# Shaping a minibinder for ferrous iron transport protein A

Our target was ferrous iron transport protein A from Actinomycetes: MVVLRDCPPGADMTLRAVVAGGRERLRLVELGFVPGARIRVVGRHGASGLVVAVEDTRVALNARTGAALVVEPRP

And we started from this 93-residue helical minibinder: MSEEISADEAFDIIASAAQGEDDPEDEELIVEAVKVFLEETGNERELLEYILAGRSVEIAEELFELAKKFLDDDELVEEAKEEIERLRKKLNQ

Co-folded model of the target and the binder:
Amino acid sequence: MVVLRDCPPGADMTLRAVVAGGRERLRLVELGFVPGARIRVVGRHGASGLVVAVEDTRVALNARTGAALVVEPRP
Amino acid sequence: MSEEISADEAFDIIASAAQGEDDPEDEELIVEAVKVFLEETGNERELLEYILAGRSVEIAEELFELAKKFLDDDELVEEAKEEIERLRKKLNQ
Repeated sequence: MVVLRDCPPGADMTLRAVVAGGRERLRLVELGFVPGARIRVVGRHGASGLVVAVEDTRVALNARTGAALVVEPRP
Repeated sequence: MSEEISADEAFDIIASAAQGEDDPEDEELIVEAVKVFLEETGNERELLEYILAGRSVEIAEELFELAKKFLDDDELVEEAKEEIERLRKKLNQ
């Protein structure tokens, strides 16, 4: 398992865990980050910024959030 | 004179706002990040894509209103308004 921030562009991933609590976790769930969700890395900005597709909706992620999303490559 | 935010920092601030983080960022900081992003990239379409990338209509509207005064392309502004309306309708299904 890896964090989403470390995934290369084009990677097709499944969300396994959200390492956040409280309101932060709820907000990520509202953005579509639930365990089992399909995530594709669309692109990067700089060393740490990410744009991903979550269930076909693009979401811009800061570095902290990209490090909080534990993902697994699809077979 | 080295107090300006970098383009990477500007993206990070915009992304954090679009994600709807709970702690309110200073609106002045968000506005500066939008300004720096546009100065560095010149890409109003890309900025609007990031603002609208969140799944929260309320957040997208707030960020659009903050960015709108820095946008010169009236057609893109109208496209963004239409997309916000599409997001609102999707939530009301």

The site on the target centred on strands carrying V42 to H45, S48 to V51 and R58 to L61. Beside them lay the loop residue N62 and helical stretches bearing the charged R23, R27, E30 and R64. Every structure and outcome here was predicted by a model, and none was measured.

Each variant was compared with the parent, meaning the best design up to that point. Mutations were always in the binder.

## Around target H45

We began with E to L at position 46, in helix 3. The starting design had no reliable placement on the target, so E46 had no contacts to describe. Predicted affinity decreased, and we kept the parent. The variant could not be placed either, which left the result unexplained.

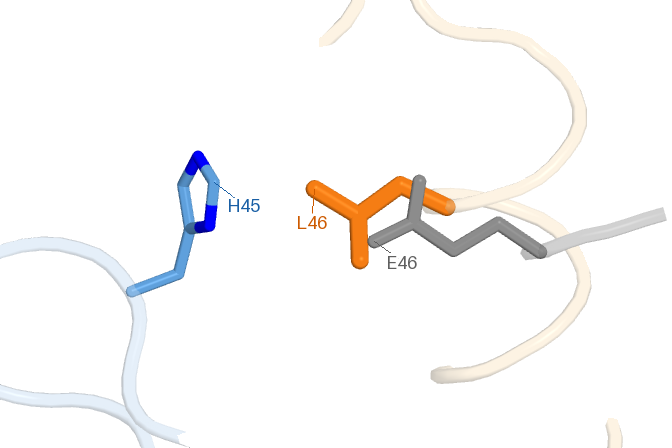
E to L at position 46 is shown with target H45, the old side chain in gray, the new one in orange and the target in blue. Only one of the repeated predictions is pictured each time, with dashes for its possible hydrogen bonds; the text goes by what most predictions agree on, which may be fewer bonds.

Next came F to I at position 11, in helix 1, again with no known contacts for the old residue. This variant was predicted to bind better and became the parent. The binder now had a defined pose, with I11 against target H45. Perhaps the smaller side chain let helix 1 settle onto the site.

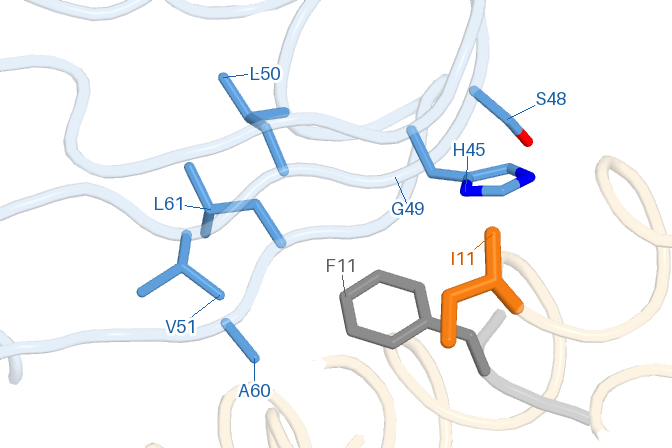
F to I at position 11, with target H45, S48 to V51, A60 and L61.

## Helix 3 and the target's strands

We then combined E to H at position 32 with E to L at position 49. Binder E32, in helix 2, had no lasting contact, while E49, in helix 3, just grazed target V51. Computed binding went up, and both mutations were carried forward. H32 stayed off the interface, but L49 nestled against target V42, V51 and R58. Replacing a charge beside valines with a hydrophobic group was the likelier cause, although neither mutation was tested alone.

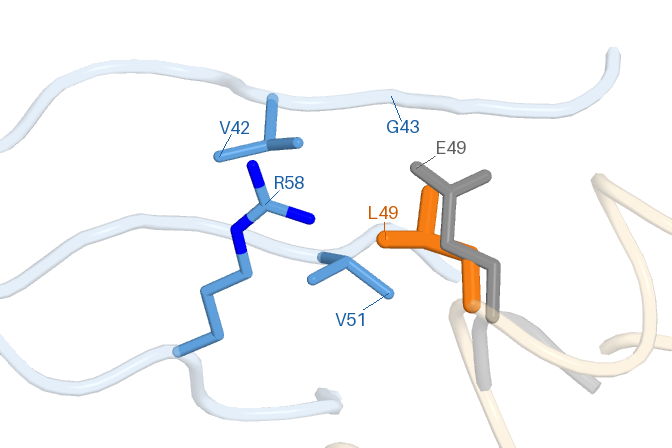
E to L at position 49, with target V42, G43, V51 and R58.

What about A to W at position 53? This helix 3 alanine sat against target V51, R58, V59 and A60, and shared a main-chain hydrogen bond with A60. The mutation was predicted to be severely deleterious and was dropped. No dependable pose remained, probably because backbones that close left no room for an indole ring.

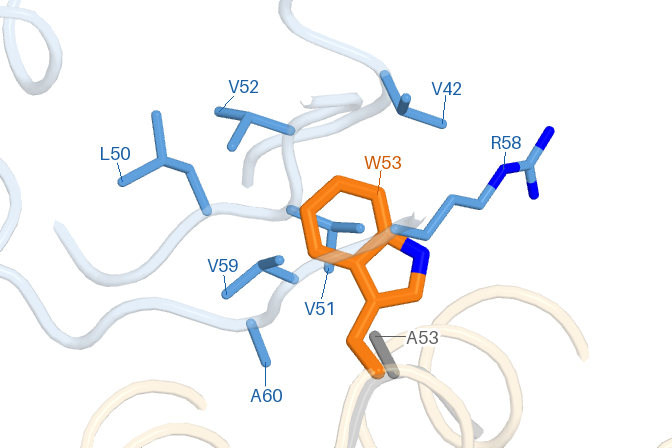
A to W at position 53, laid onto the parent's pose, with target V42, L50 to V52 and R58 to A60.

Another variant paired Y to F at position 50 with F to Y at position 70. Binder Y50 lay on target G49, L50 and V51 and hydrogen-bonded to the backbone of H45 and G49. F70, in helix 4, made no persistent contact. The pair was predicted to be neutral, so the parent stood. F50 kept the packing without the hydrogen bonds, suggesting that the ring mattered more than the hydroxyl.

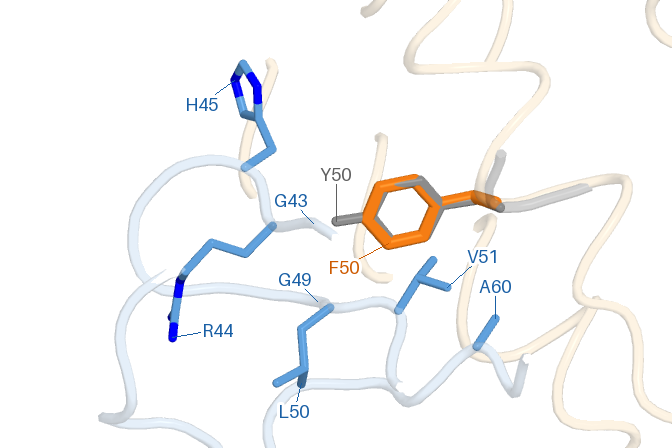
Y to F at position 50, with target G43 to H45, G49 to V51 and A60.

Then we had Y to H at position 50, on that same patch, with R to A at position 55. Binder R55, in the loop after helix 3, formed a salt bridge with target E30, close to the like charge of target R27. Predicted affinity decreased sharply, and neither mutation was kept. H50 touched target G49 and V51 but lost L50 and the hydrogen bonds, while A55 merely brushed target L31. Binder L49 also came away from target V42, and binder A53 from target V51. The smaller, more polar ring, the missing salt bridge, or both could have loosened helix 3.

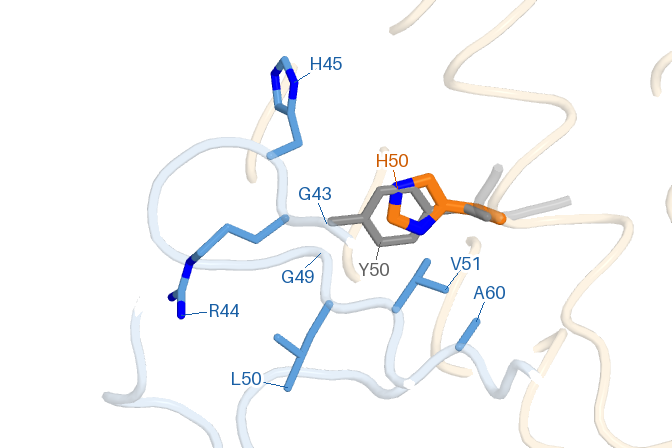
Y to H at position 50, with target G43 to H45, G49 to V51 and A60.

R to A at position 55 was also tried with E to L at position 46. In this parent, E46 leaned on target H45 and hydrogen-bonded to it, while R55 paired with target E30. The variant was predicted to bind far worse and was set aside. It gave no trustworthy pose. Both variants lacking R55 had fared badly, which pointed toward the salt bridge without isolating it.

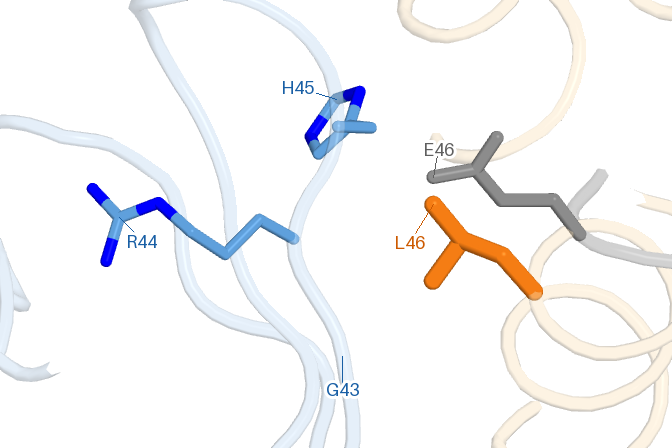
E to L at position 46, with target G43, R44 and H45.

Now consider a swap of neighbours: L to Y at position 49 and Y to L at position 50. The leucine had covered target V42, V51 and R58, and the tyrosine target G49 to V51. Computed binding went down steeply, and the parent stayed. The binder no longer docked convincingly. Since its composition was unchanged, at least one of these positions probably needed a particular shape.

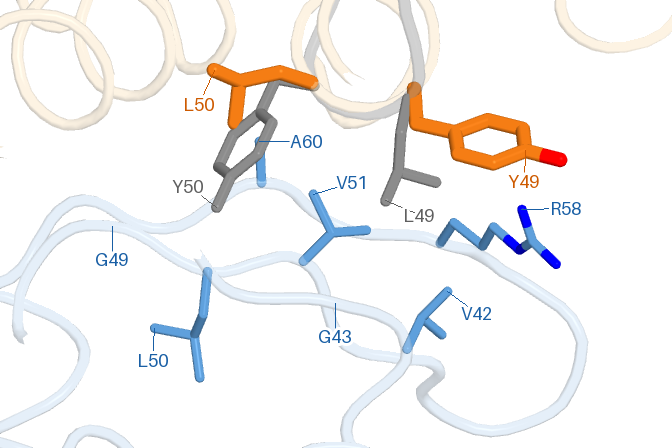
L to Y at position 49 and Y to L at position 50, laid onto the parent's pose, with target V42, G49 to V51 and R58.

## The H45 edge and the scaffold behind the interface

In helix 1, we tried A to Q at position 7 with D to G at position 8. A7 lightly touched target H45, and the backbone of D8 hydrogen-bonded to target S48. Together the mutations were predicted to be very harmful, and both were discarded. The pose became uncertain. Glutamine may have crowded this edge, or glycine may have destabilized the helix.

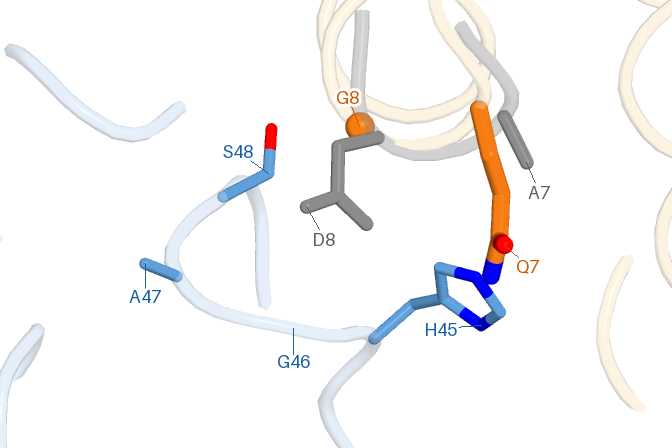
A to Q at position 7 and D to G at position 8, laid onto the parent's pose, with target H45 to S48.

I to V at position 30 trimmed a helix 2 residue that had no regular contact with the target. Predicted affinity was essentially unchanged, and we retained isoleucine. Valine did not engage the target either, and the fold apparently tolerated one carbon fewer.

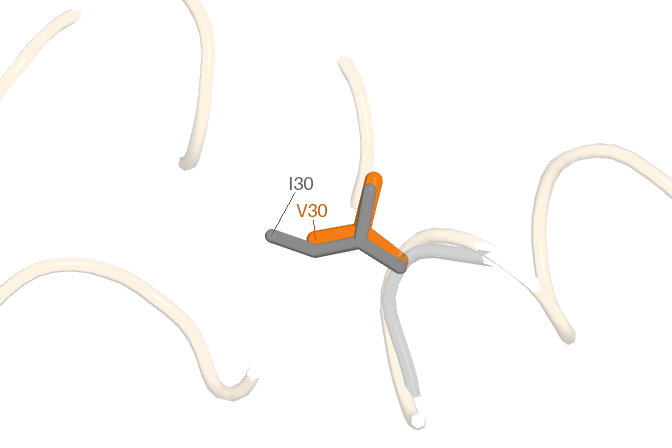
I to V at position 30, with no target residue near enough to draw.

D to K at position 72 reversed a charge in a binder loop, also outside the interface. It was predicted to be harmless but brought no gain, so it was not adopted. The lysine found no target partner, which likely explained why the charge mattered so little.

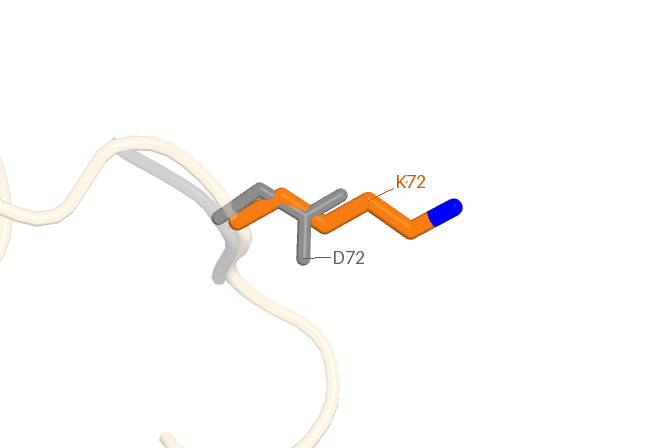
D to K at position 72, with no target residue within drawing range.

Two familiar mutations then came together: E to L at position 46 and Y to F at position 50. Both old residues hydrogen-bonded to target H45, and Y50 also bonded to target G49 and covered G49 to V51. Predicted affinity increased, and this became the parent. L46 rested on target G43 and H45, and F50 preserved the ring's packing. Binder D8 gained a hydrogen bond to target H45, while binder I11 lost touch with it.

One reading was that leucine supplied a nonpolar surface while D8 took over as the histidine's polar partner. But L46 had also appeared in two poorer variants, so any benefit seemed to depend on its surroundings, perhaps an established pose with R55 intact, or F50 itself.

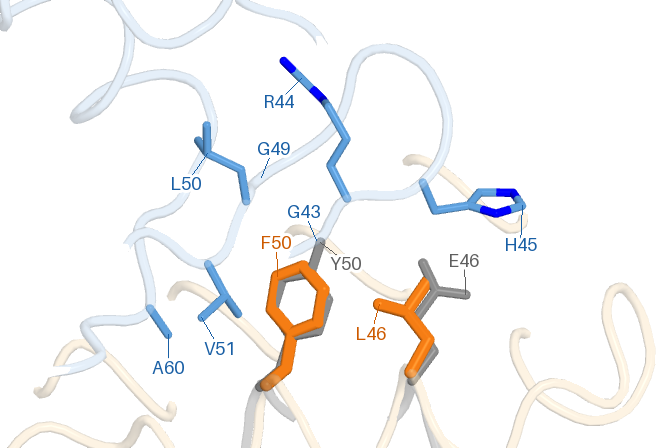
E to L at position 46 and Y to F at position 50, with target G43 to H45, G49 to V51 and A60.

Over in helix 5, L to K at position 87 replaced a residue with no sustained target contact. The mutation was predicted to be beneficial and was carried forward. K87 made no such contact either, so the interface offered no explanation.

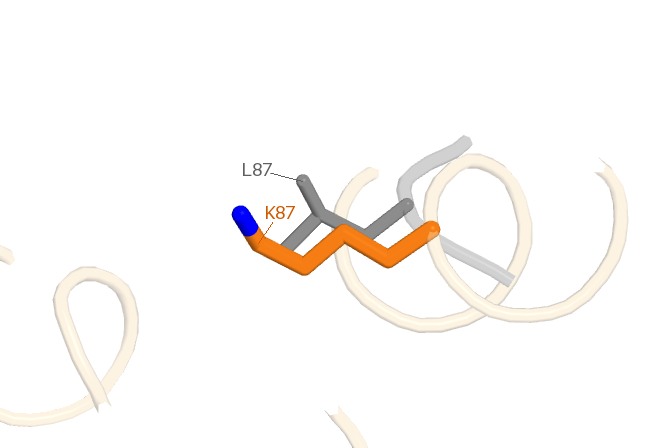
L to K at position 87, with no target residue close enough to show.

F to Y at position 70 returned on its own, the phenylalanine still clear of the interface. Computed binding held about level, and the parent was retained. Y70 gained no partner. A hydrogen bond from the backbone of binder G20 to target R27 disappeared, suggesting that it had contributed little.

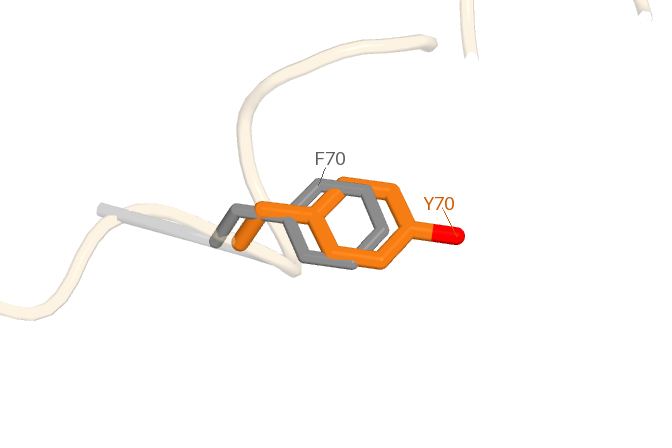
F to Y at position 70, with no target residue near enough to appear.

And A to N at position 7, where alanine only skimmed target H45? That variant was predicted to bind much worse, and alanine stayed. N7 touched the histidine just as faintly, but binder D8 lost its hydrogen bond there. As with glutamine earlier, a larger polar side chain may have disturbed how helix 1 met this edge.

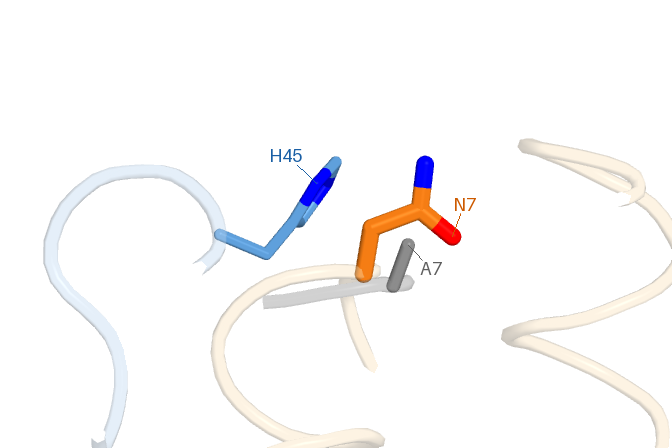
A to N at position 7, with target H45.

We also combined S to L at position 2 with G to A at position 54, both in binder loops without stable target contacts. The pair was predicted to be helpful and was kept. Neither new residue engaged the target, and the bond from binder G20 to target R27 was lost, so the contacts did not account for the gain. Alanine might have stiffened the loop between binder A53 and R55, but the two mutations were never separated.

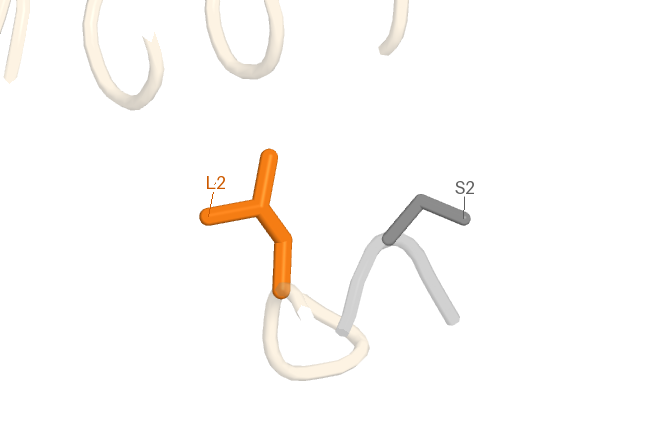
S to L at position 2, with the old binder laid onto the new pose and no target residue close enough to draw.

## The interface as a whole

That variant was the best overall, and it was predicted to bind far better than the starting design, with a confidently modelled interface. It carried L2, I11, H32, L46, L49, F50, A54 and K87.

Its sequence was: MLEEISADEAIDIIASAAQGEDDPEDEELIVHAVKVFLEETGNERLLLLFILAARSVEIAEELFELAKKFLDDDELVEEAKEEIERKRKKLNQ

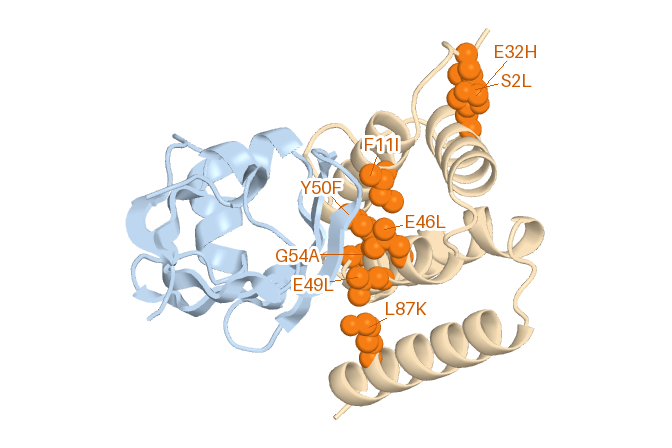
The whole final complex, with the target in pale blue, the binder in pale orange and the side chains that differ from the start as orange spheres.

So what did this target want? The predictions favored a hydrophobic face on helix 3, laid across the target's strands. That meant leucine at 46 against target G43 and H45, leucine at 49 against target V42, V51 and R58, and a six-membered aromatic ring at 50 over target R44 and G49 to V51. At 53 they favored a small alanine, close enough for a backbone hydrogen bond to target A60.

Around that core, the favored designs had polar partners: binder D8 for target H45, and binder R55 for target E30. Other contacts were modelled but never tested by mutation. Binder D12, A15, S16 and Q19 gathered around target N62, and binder F37 lay against target H45. Binder E21 formed a salt bridge with target R64, as did binder D22 with target R23 and R27.

The predictions argued against bulk at 53 and against a larger polar residue in place of alanine at 7. On the weaker evidence of paired mutations, they also disfavored removing R55, placing glycine at 8 or histidine at 50, and swapping the leucine and the ring at 49 and 50.